# Designing a minibinder against an antibiotic biosynthesis monooxygenase

A protein surface made largely of β-strands poses a double chemical problem: backbone amides and carbonyls need hydrogen-bond partners, while the side chains between them alternate between oily and charged. Here that surface belongs to an antibiotic biosynthesis monooxygenase from Actinomycetes, and its partner is a 94-residue minibinder. All structures and binding effects described here are predicted by computation, not measured.

Target sequence: MICASKEEAEIVERHLPRHIELTRAEPGCLHFEVLPTPGGRVWTVEERFVDGAAFGAHQRRVEHSEWGQVTAGIERSYTVEKSARFEGAR

Starting binder: SIFLYPEDEMTLEEFREDAIENFGISEENFEKILEAIKGYLVVSVSYTLVKIGDSYYLIVKVEIEDKDGNESEPELNFPISKEDYEKIKKFYRF

Backbone model:
């Protein structure tokens, strides 16, 4: 999460504790960690869910949550990692 | 930011469908990924969204192993539309 202003950073700081609490309470949430970086405008996020259904439920809850609404305009850089097992064929 | 979730291990066909339909990779660009992983065991796929000025990119990093157990992580960078960037960004909110 990459805040463009001090005002955006204050919104994140105010709403983040409840967002973490609610996310960690979700049935399929295995890990949810949000850490500030030096400078106070960037947070790193590491999250893990048991399967795609659990992640989809999380996304729907976030979309309708106060966190989702007040942070919608804040820039995010995303990395999505998915497990695989196959040989690269030709 | 790092956004990780475990789910069932993808097959090659599931990876093709995910990359093309969910992340907006063209069929032509998917073939470039296939060439990079040819002959290796794929154990994970990571997608990273990047905005630089008015340009938008998708970085695909693939964790592969050879038959001797040596690991590497080839990385491919593809331009994507603003529309695809915003769609993916909106879907993968934390």
């Amino acid at each position: 999460m990459i805040c463009a202003s001090k005002e955006e950073a204050e919104i994140v700081e105010r709403h983040l504790p409840r967002h973490i609490e609610l996310t960690r309470a979700e049935p399929g949430c295995l890990h949810f960690e949000v850490l500030p970086t030096p400078g106070g405008r960037v947070w790193t996020v590491e999250e893990r869910f048991v399967d795609g259904a659990a992640f989809g439920a999380h996304q729907r809850r976030v979309e309708h949550s106060e966190w989702g609404q007040v942070t919608a305009g804040i820039e995010r850089s995303y990395t999505v990692e998915k497990s695989a097992r196959f040989e690269g064929a030709r | 930011s790092i956004f990780l979730y475990p789910e069932d291990e993808m097959t090659l066909e599931e990876f093709r469908e995910d990359a093309i339909e969910n992340f907006g990779i063209s069929e032509e660009n998917f073939e470039k990924i296939l060439e990079a992983i040819k002959g290796y065991l794929v154990v994970s796929v990571s997608y990273t969204l990047v905005k630089i000025g008015d340009s938008y990119y998708l970085i695909v990093k693939v964790e592969i192993e050879d038959k001797d157990g040596n690991e590497s992580e080839p990385e491919l960078n593809f331009p994507i539309s603003k529309e695809d960037y915003e769609k993916i960004k909106k879907f993968y909110r934390f």

Target residues are labelled as such, and all others belong to the binder. At the start, the binder's second strand pairs with the target's backbone from Tyr78 to Gly88, and Leu12, Phe15, Ile37, Leu41 and Val42 gather around target Phe86. Each variant is made from, and compared with, the best design so far, called the incumbent.

1. Tyr5Ile, Leu41Arg, Leu49Ile and Phe94Leu together are computed to be unfavorable. In the incumbent, Tyr5 rests on target Gly52 and Lys82, Leu41 on target Phe86, and Leu49 and Phe94 on target Tyr78. The variant has no reliable pose. Placing a charge in the cluster around target Phe86 may be costly, but no substitution can be singled out.

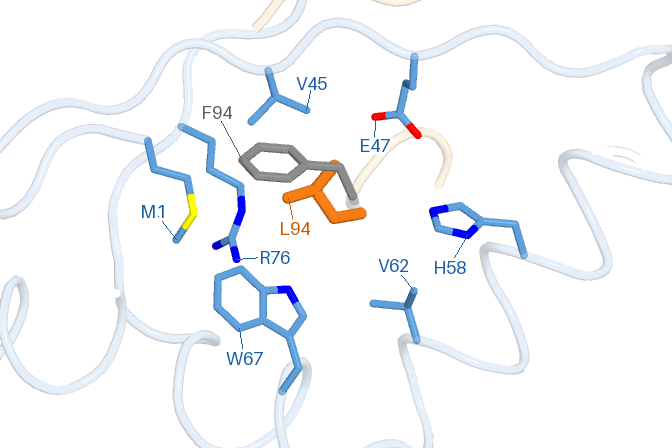
Phe94Leu near target Val45, Trp67 and Arg76, with the old side chain gray, the new one orange and target residues blue. Dashes in these pictures mark polar contacts in a single prediction; the discussion ignores those that don't recur across predictions.

2. The combination of Leu4Asn, Glu9Trp, Lys89Arg and Lys90Asn is predicted to be damaging. Leu4 only grazes the target and Lys90 makes no steady contact, but Glu9 and Lys89 form salt bridges with target Arg85 and Glu75, respectively. Arginine keeps its position's charge whereas tryptophan does not, making Glu9Trp a plausible liability. The variant's placement is too uncertain to confirm this.

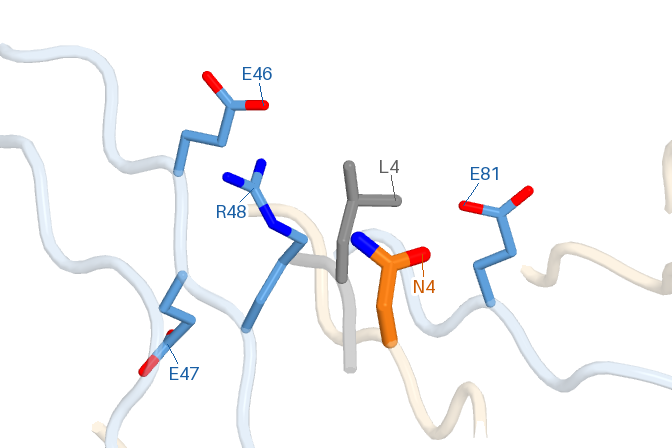
Leu4Asn beside target Glu46, Glu47, Arg48 and Glu81.

3. Ser46Thr, Tyr47Phe, Lys89Glu and Phe94Gly are predicted to be tolerated, without displacing the incumbent. On the second strand, Thr46 still touches target Glu81 and Phe47 still pairs with target Val80. Glu89 gives up the salt bridge to target Glu75. Gly94 leaves target Tyr78, and its backbone bonds to target His58 instead of Trp67. Tyr92 picks up the contact with target Tyr78, which may offset the losses.

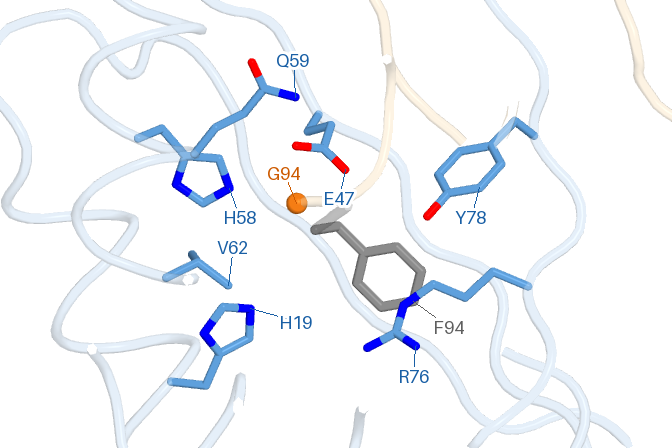
Phe94Gly with target His58, Gln59, Val62 and Tyr78.

4. Glu7Asp with Tyr85His is computed to be about neutral, and the incumbent stays. Glu7, in a loop, only brushes target Val50, as Tyr85 in the third helix does target Glu75. Little contact is at stake, although the variant cannot be placed with confidence and so says little about either position.

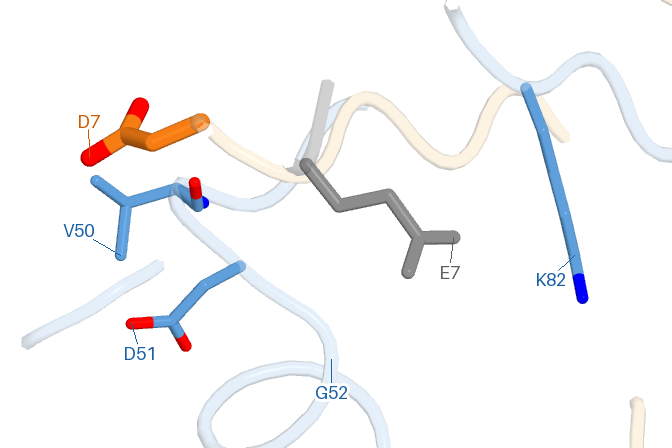
Glu7Asp, laid onto the earlier design's pose, near target Val50, Asp51 and Gly52.

5. Phe15Met and Thr48Met prove unfavorable in the computation. Phe15, in the first helix, lies against target Phe86, and Thr48 hydrogen-bonds to target Thr79. Methionine supplies neither a ring nor a hydroxyl, so either substitution could be responsible. No dependable pose emerges to separate them.

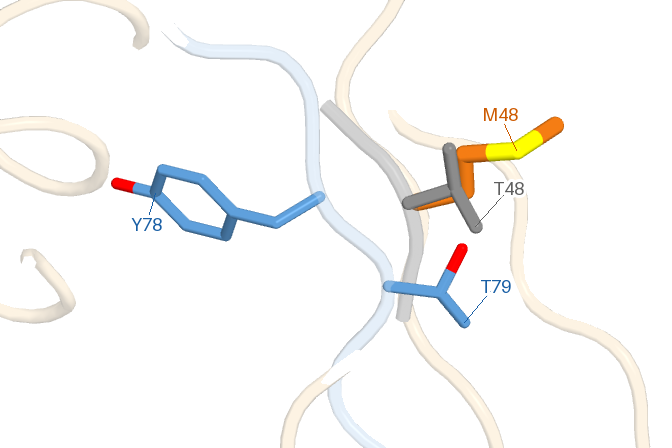
Thr48Met beside target Tyr78 and Thr79.

6. For Phe3Leu, Asp18Ser, Leu41Phe and Lys90Tyr, the predicted effect is damaging. Phe3 and Lys90 contribute little contact in the incumbent. Serine, however, cannot reproduce Asp18's salt bridge to target Lys82, and a ring at position 41 might crowd target Phe86. Both ideas are tentative, since the variant's position on the target is unresolved.

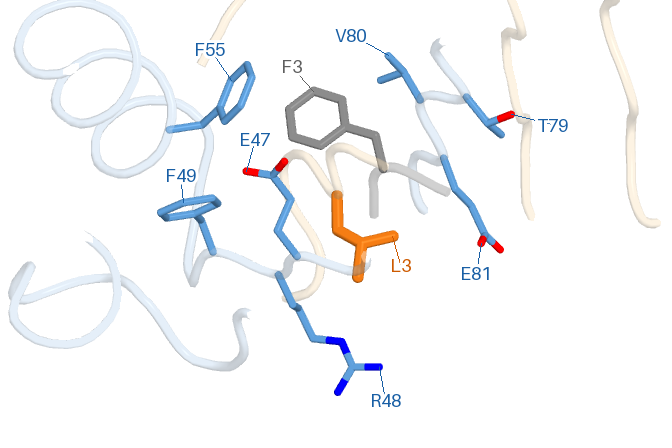
Phe3Leu, laid onto the earlier design's pose, among target Glu47, Phe49, Phe55 and Glu81.

7. Phe3Glu, Thr11Asp, Asp18Asn and Tyr85Phe are computed to be unfavorable as a set. Phe3, Thr11 and Tyr85 only skim the target, but a glutamate at position 3 would sit near target Glu47 and Glu81, inviting repulsion. Asn18 also removes the charge facing target Lys82. The variant has no trustworthy pose, so these remain inferences.

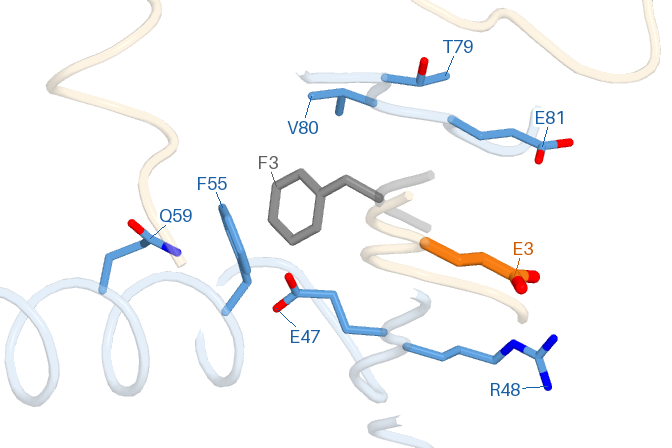
Phe3Glu, laid onto the earlier design's pose, near target Glu47, Arg48 and Glu81.

8. Tyr5Thr with Pro6Ile is predicted to be highly advantageous, and this variant becomes the incumbent. Previously, Tyr5 touched target Gly52 and Lys82, and Pro6 touched target Leu30. Now Thr5 makes backbone hydrogen bonds with target Glu47 and Phe49 and leans on target Arg48. Ile6 pairs with target Glu81 and Ser83 and packs against target Asp51, Phe55 and Lys82. Ile2 also joins in, pairing with target Ser77, although Ile37 loses contact with target Phe86. The binder's first strand thus lies between two target strands, bonded along both edges. Proline lacks an amide hydrogen, whereas threonine and isoleucine are β-branched and suit extended backbone. That probably explains the gain, with the credit belonging to the pair.

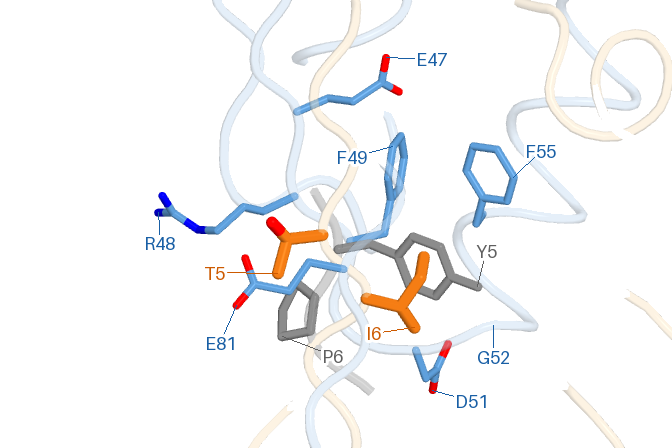
Tyr5Thr and Pro6Ile among target Glu47, Arg48, Phe49, Phe55 and Glu81.

9. Val42Trp plus Val43Ser is computed to be strongly unfavorable. These second-strand valines pair with target Phe86 and Ala84, respectively, and Val42 also packs against the Phe86 ring. No credible pose remains. Tryptophan may be too large for this spot, and serine is a poorer strand former than valine.

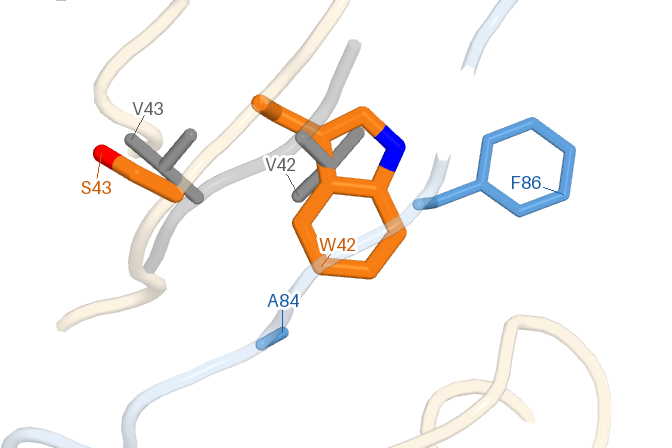
Val42Trp and Val43Ser beside target Ala84 and Phe86.

10. Ile6Arg and Val45Gln are predicted to be severely damaging. Ile6 sits between target Asp51, Phe55 and Lys82, while Val45 pairs with the backbone of target Lys82. Each strand exchanges a compact hydrophobic residue for a long polar one, and arginine would bring its charge close to the target's lysine. With the variant's pose undetermined, either could be at fault.

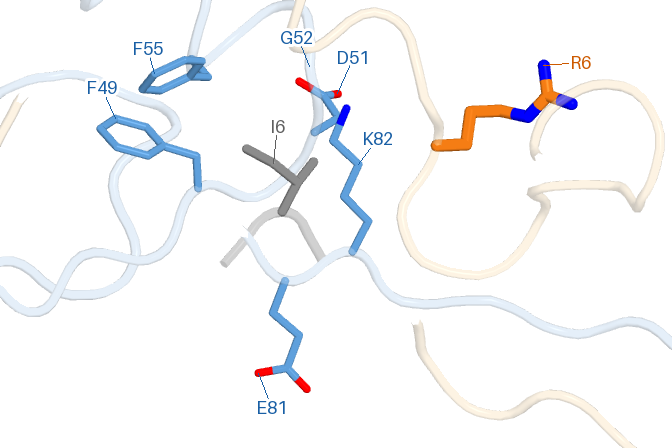
Ile6Arg, laid onto the earlier design's pose, near target Asp51, Phe55 and Lys82.

11. Leu4Tyr, Phe15Leu, Lys38Arg and Tyr85Asn come out as strongly unfavorable in the computation. Leu4 now nestles among target Glu47, Phe49, Phe55 and Val80. Tyrosine keeps the backbone pairing but trades target Phe49 for Tyr78, perhaps fitting less well. Leu15 and Arg38 still touch target Phe86 and Arg90, respectively, while Asn85 loses a marginal contact. Backbone bonds from Glu7 to target Ser83 and from Met10 to target Arg85 disappear, suggesting a loosened loop.

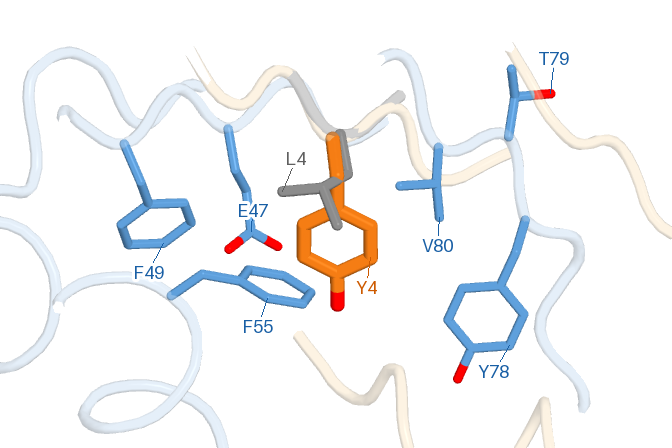
Leu4Tyr among target Glu47, Phe49, Phe55, Tyr78 and Val80.

12. The prediction for Glu7Ala, Val43Ile, Phe91His and Tyr92Gln is that they are damaging. Ala7 keeps its backbone bonds but loses glutamate's salt bridge to target Arg48 and its contact with target Leu30. Gln92 hardly reaches target Phe55, Tyr78 and Val80, which the tyrosine ring covered. Ile43 and His91 preserve their backbone bonds, so positions 7 and 92 are the likelier causes.

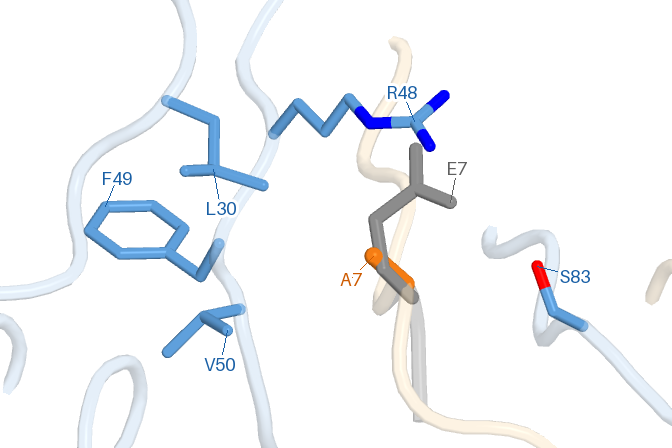
Glu7Ala with target Leu30, Arg48, Phe49 and Val50.

13. Phe15Leu paired with Phe91Trp is computed to be unfavorable. Leu15 still meets target Phe86, and Trp91 retains the backbone bond to target Gln59, so the direct contacts do not explain the result. Met10, however, loses its packing on target Ala84 and its bond to target Arg85. That bond also vanished with Phe15Leu in variant 11, hinting that the Phe15 ring supports this loop.

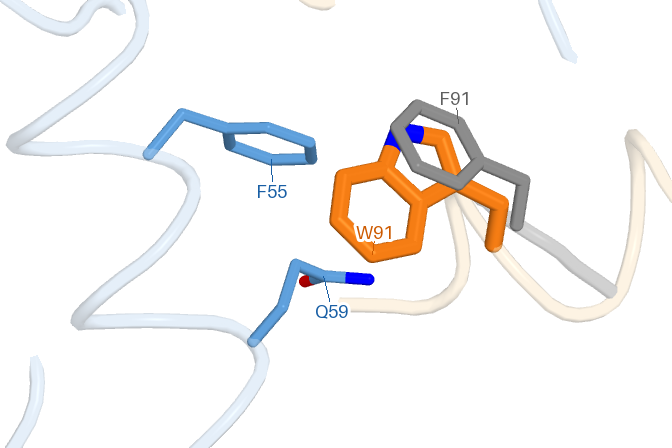
Phe91Trp near target Phe55 and Gln59.

14. Met10Trp and Leu49Arg are predicted to be heavily damaging. Met10 lies over target Lys82 and Ala84 while its backbone pairs with target Ser83 and Arg85, and Leu49 pairs with target Tyr78. A rigid indole may not fit where flexible methionine does, though the variant yields no firm pose and the arginine may share the blame.

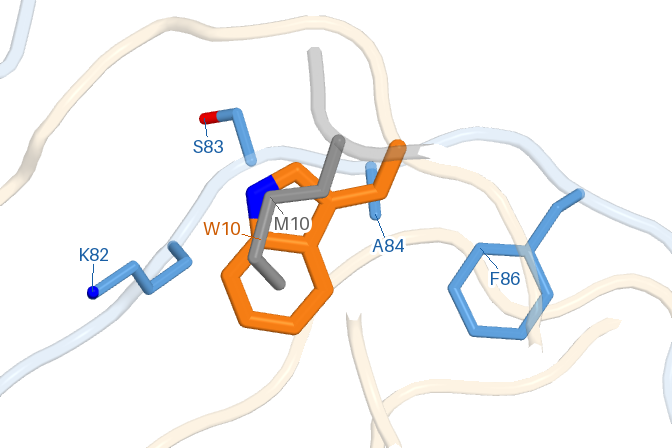
Met10Trp beside target Lys82, Ser83, Ala84 and Phe86.

15. Phe3Lys, Leu12Glu, Val50Pro and Arg93Leu are computed to be favorable, and the incumbent takes on all four. Lys3 keeps the backbone pairing with target Val45 and Glu47, exchanging packing on target Glu46 and Thr79 for a salt bridge to target Glu81. Arg93 lay against target Ala72, close to the like charge of target Arg76. Leu93 instead rests on target Val62 and Glu63, with a backbone bond to target Gln59. Glu12 still touches target Phe86, and position 50 remains without steady contact. Better charge matching plausibly outweighs the lost bonds from Thr48 to target Thr79 and from Leu49 to target Tyr78, but no substitution is tested alone.

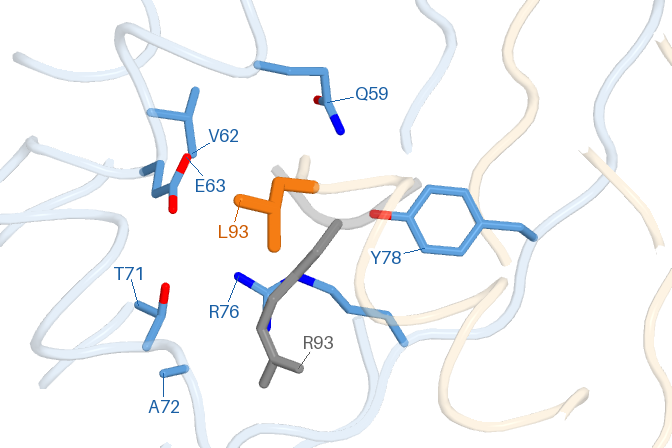
Arg93Leu with target Gln59, Val62, Glu63, Ala72 and Arg76.

16. Leu4Ala, Ile6Arg, Asp8Ser and Tyr92Trp are jointly predicted to be very damaging. Leu4, Ile6 and Tyr92 all pack against target Phe55, and Asp8 pairs with target Val50. Shrinking one of the residues around that ring, charging another and enlarging the third probably disrupts their fit. As in the earlier variant carrying Ile6Arg, no convincing pose is found.

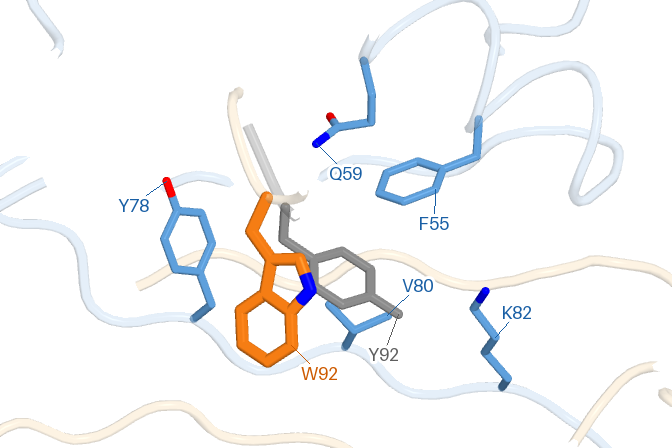
Tyr92Trp near target Phe55, Tyr78, Val80 and Lys82.

17. With Glu9Asp, Glu12Lys, Gly39Ser and Tyr47Asn, the computed effect is strongly unfavorable. Asp9 keeps the salt bridge to target Arg85 but leaves target Ala84, and Lys12 adds a bond to the backbone of target Gly88. Ser39 loses glycine's pairing with that same residue, and Asn47 no longer packs on target Val80. The Lys3 salt bridge and the contacts of Ile37 and Lys38 with target Phe86 and Arg90 also go. Glycine may permit a backbone shape that this end of the strand needs.

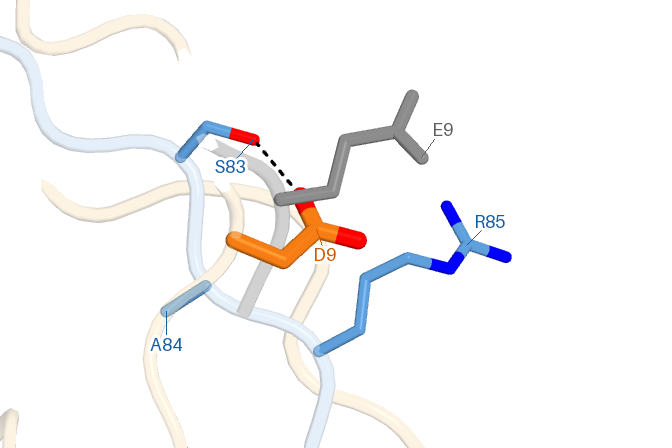
Glu9Asp beside target Ser83, Ala84 and Arg85.

18. Glu7Trp, Asp18Tyr, Val42Ile and Leu93Asn are predicted to be sharply damaging. Aromatic residues replace the acids that pair with target Arg48 and Lys82. Position 42 grows beside target Phe86, and position 93 turns polar beside target Val62. The lost charge pairs are a reasonable suspect, but the variant cannot be reliably positioned.

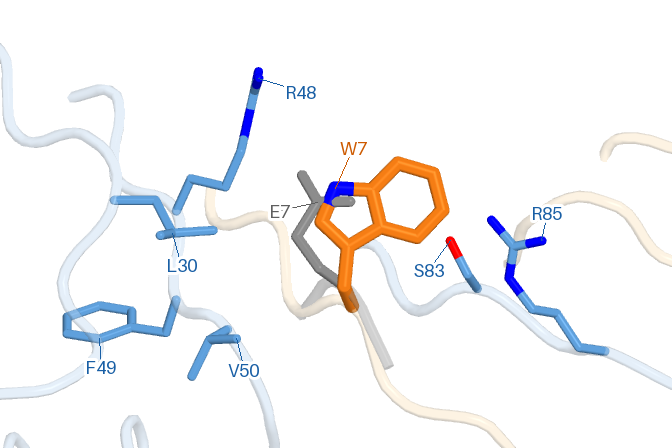
Glu7Trp near target Leu30, Arg48, Val50 and Arg85.

19. Lys61Glu with Tyr92Phe is predicted to be tolerated, leaving the incumbent in place. Position 61, on the third strand, has no steady target contact with either charge. Phe92 covers target Phe55, Tyr78 and Val80 just as tyrosine does and keeps the backbone bond to target Tyr78. The ring therefore seems to matter more than its hydroxyl.

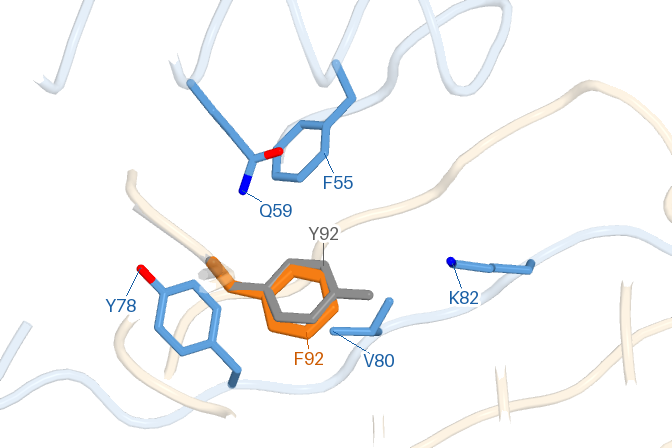
Tyr92Phe against target Phe55, Tyr78 and Val80.

The best design overall is variant 15, which carries Phe3Lys, Tyr5Thr, Pro6Ile, Leu12Glu, Val50Pro and Arg93Leu. It is computed to be far more favorable than the starting binder, and its interface is modelled with confidence.

Final binder: SIKLTIEDEMTEEEFREDAIENFGISEENFEKILEAIKGYLVVSVSYTLPKIGDSYYLIVKVEIEDKDGNESEPELNFPISKEDYEKIKKFYLF

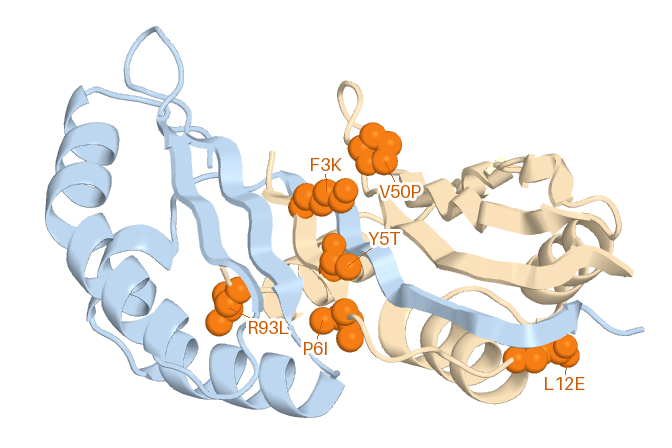
The whole final complex, with the target pale blue, the binder pale orange and the side chains that differ from the start as orange spheres.

Above all, the predictions favor a binder that extends the target's sheet. Its first strand pairs with target Val45 to Phe49 on one side and target Ser77 to Ser83 on the other, with β-branched residues at positions 5 and 6. Its second strand follows target Val80 to Gly88, with Gly39 at one end. Moderately sized hydrophobic side chains suit this framework: Leu4, Ile6 and a tyrosine or phenylalanine at 92 around target Phe55, Phe15 and Val42 at target Phe86, Met10 over target Ala84, and Leu93 at target Val62. The favored charges are complementary, with lysine at 3 facing target Glu81, and acids at 7, 9 and 18 facing target Arg48, Arg85 and Lys82, respectively.

Because the substitutions come in groups, the cautions for individual positions are inferences. The predictions argue against proline or arginine at 6, bulky aromatics at 4, 10 and 42, loss of the ring at 15 or 92, and removal of the acids that meet the target's basic residues.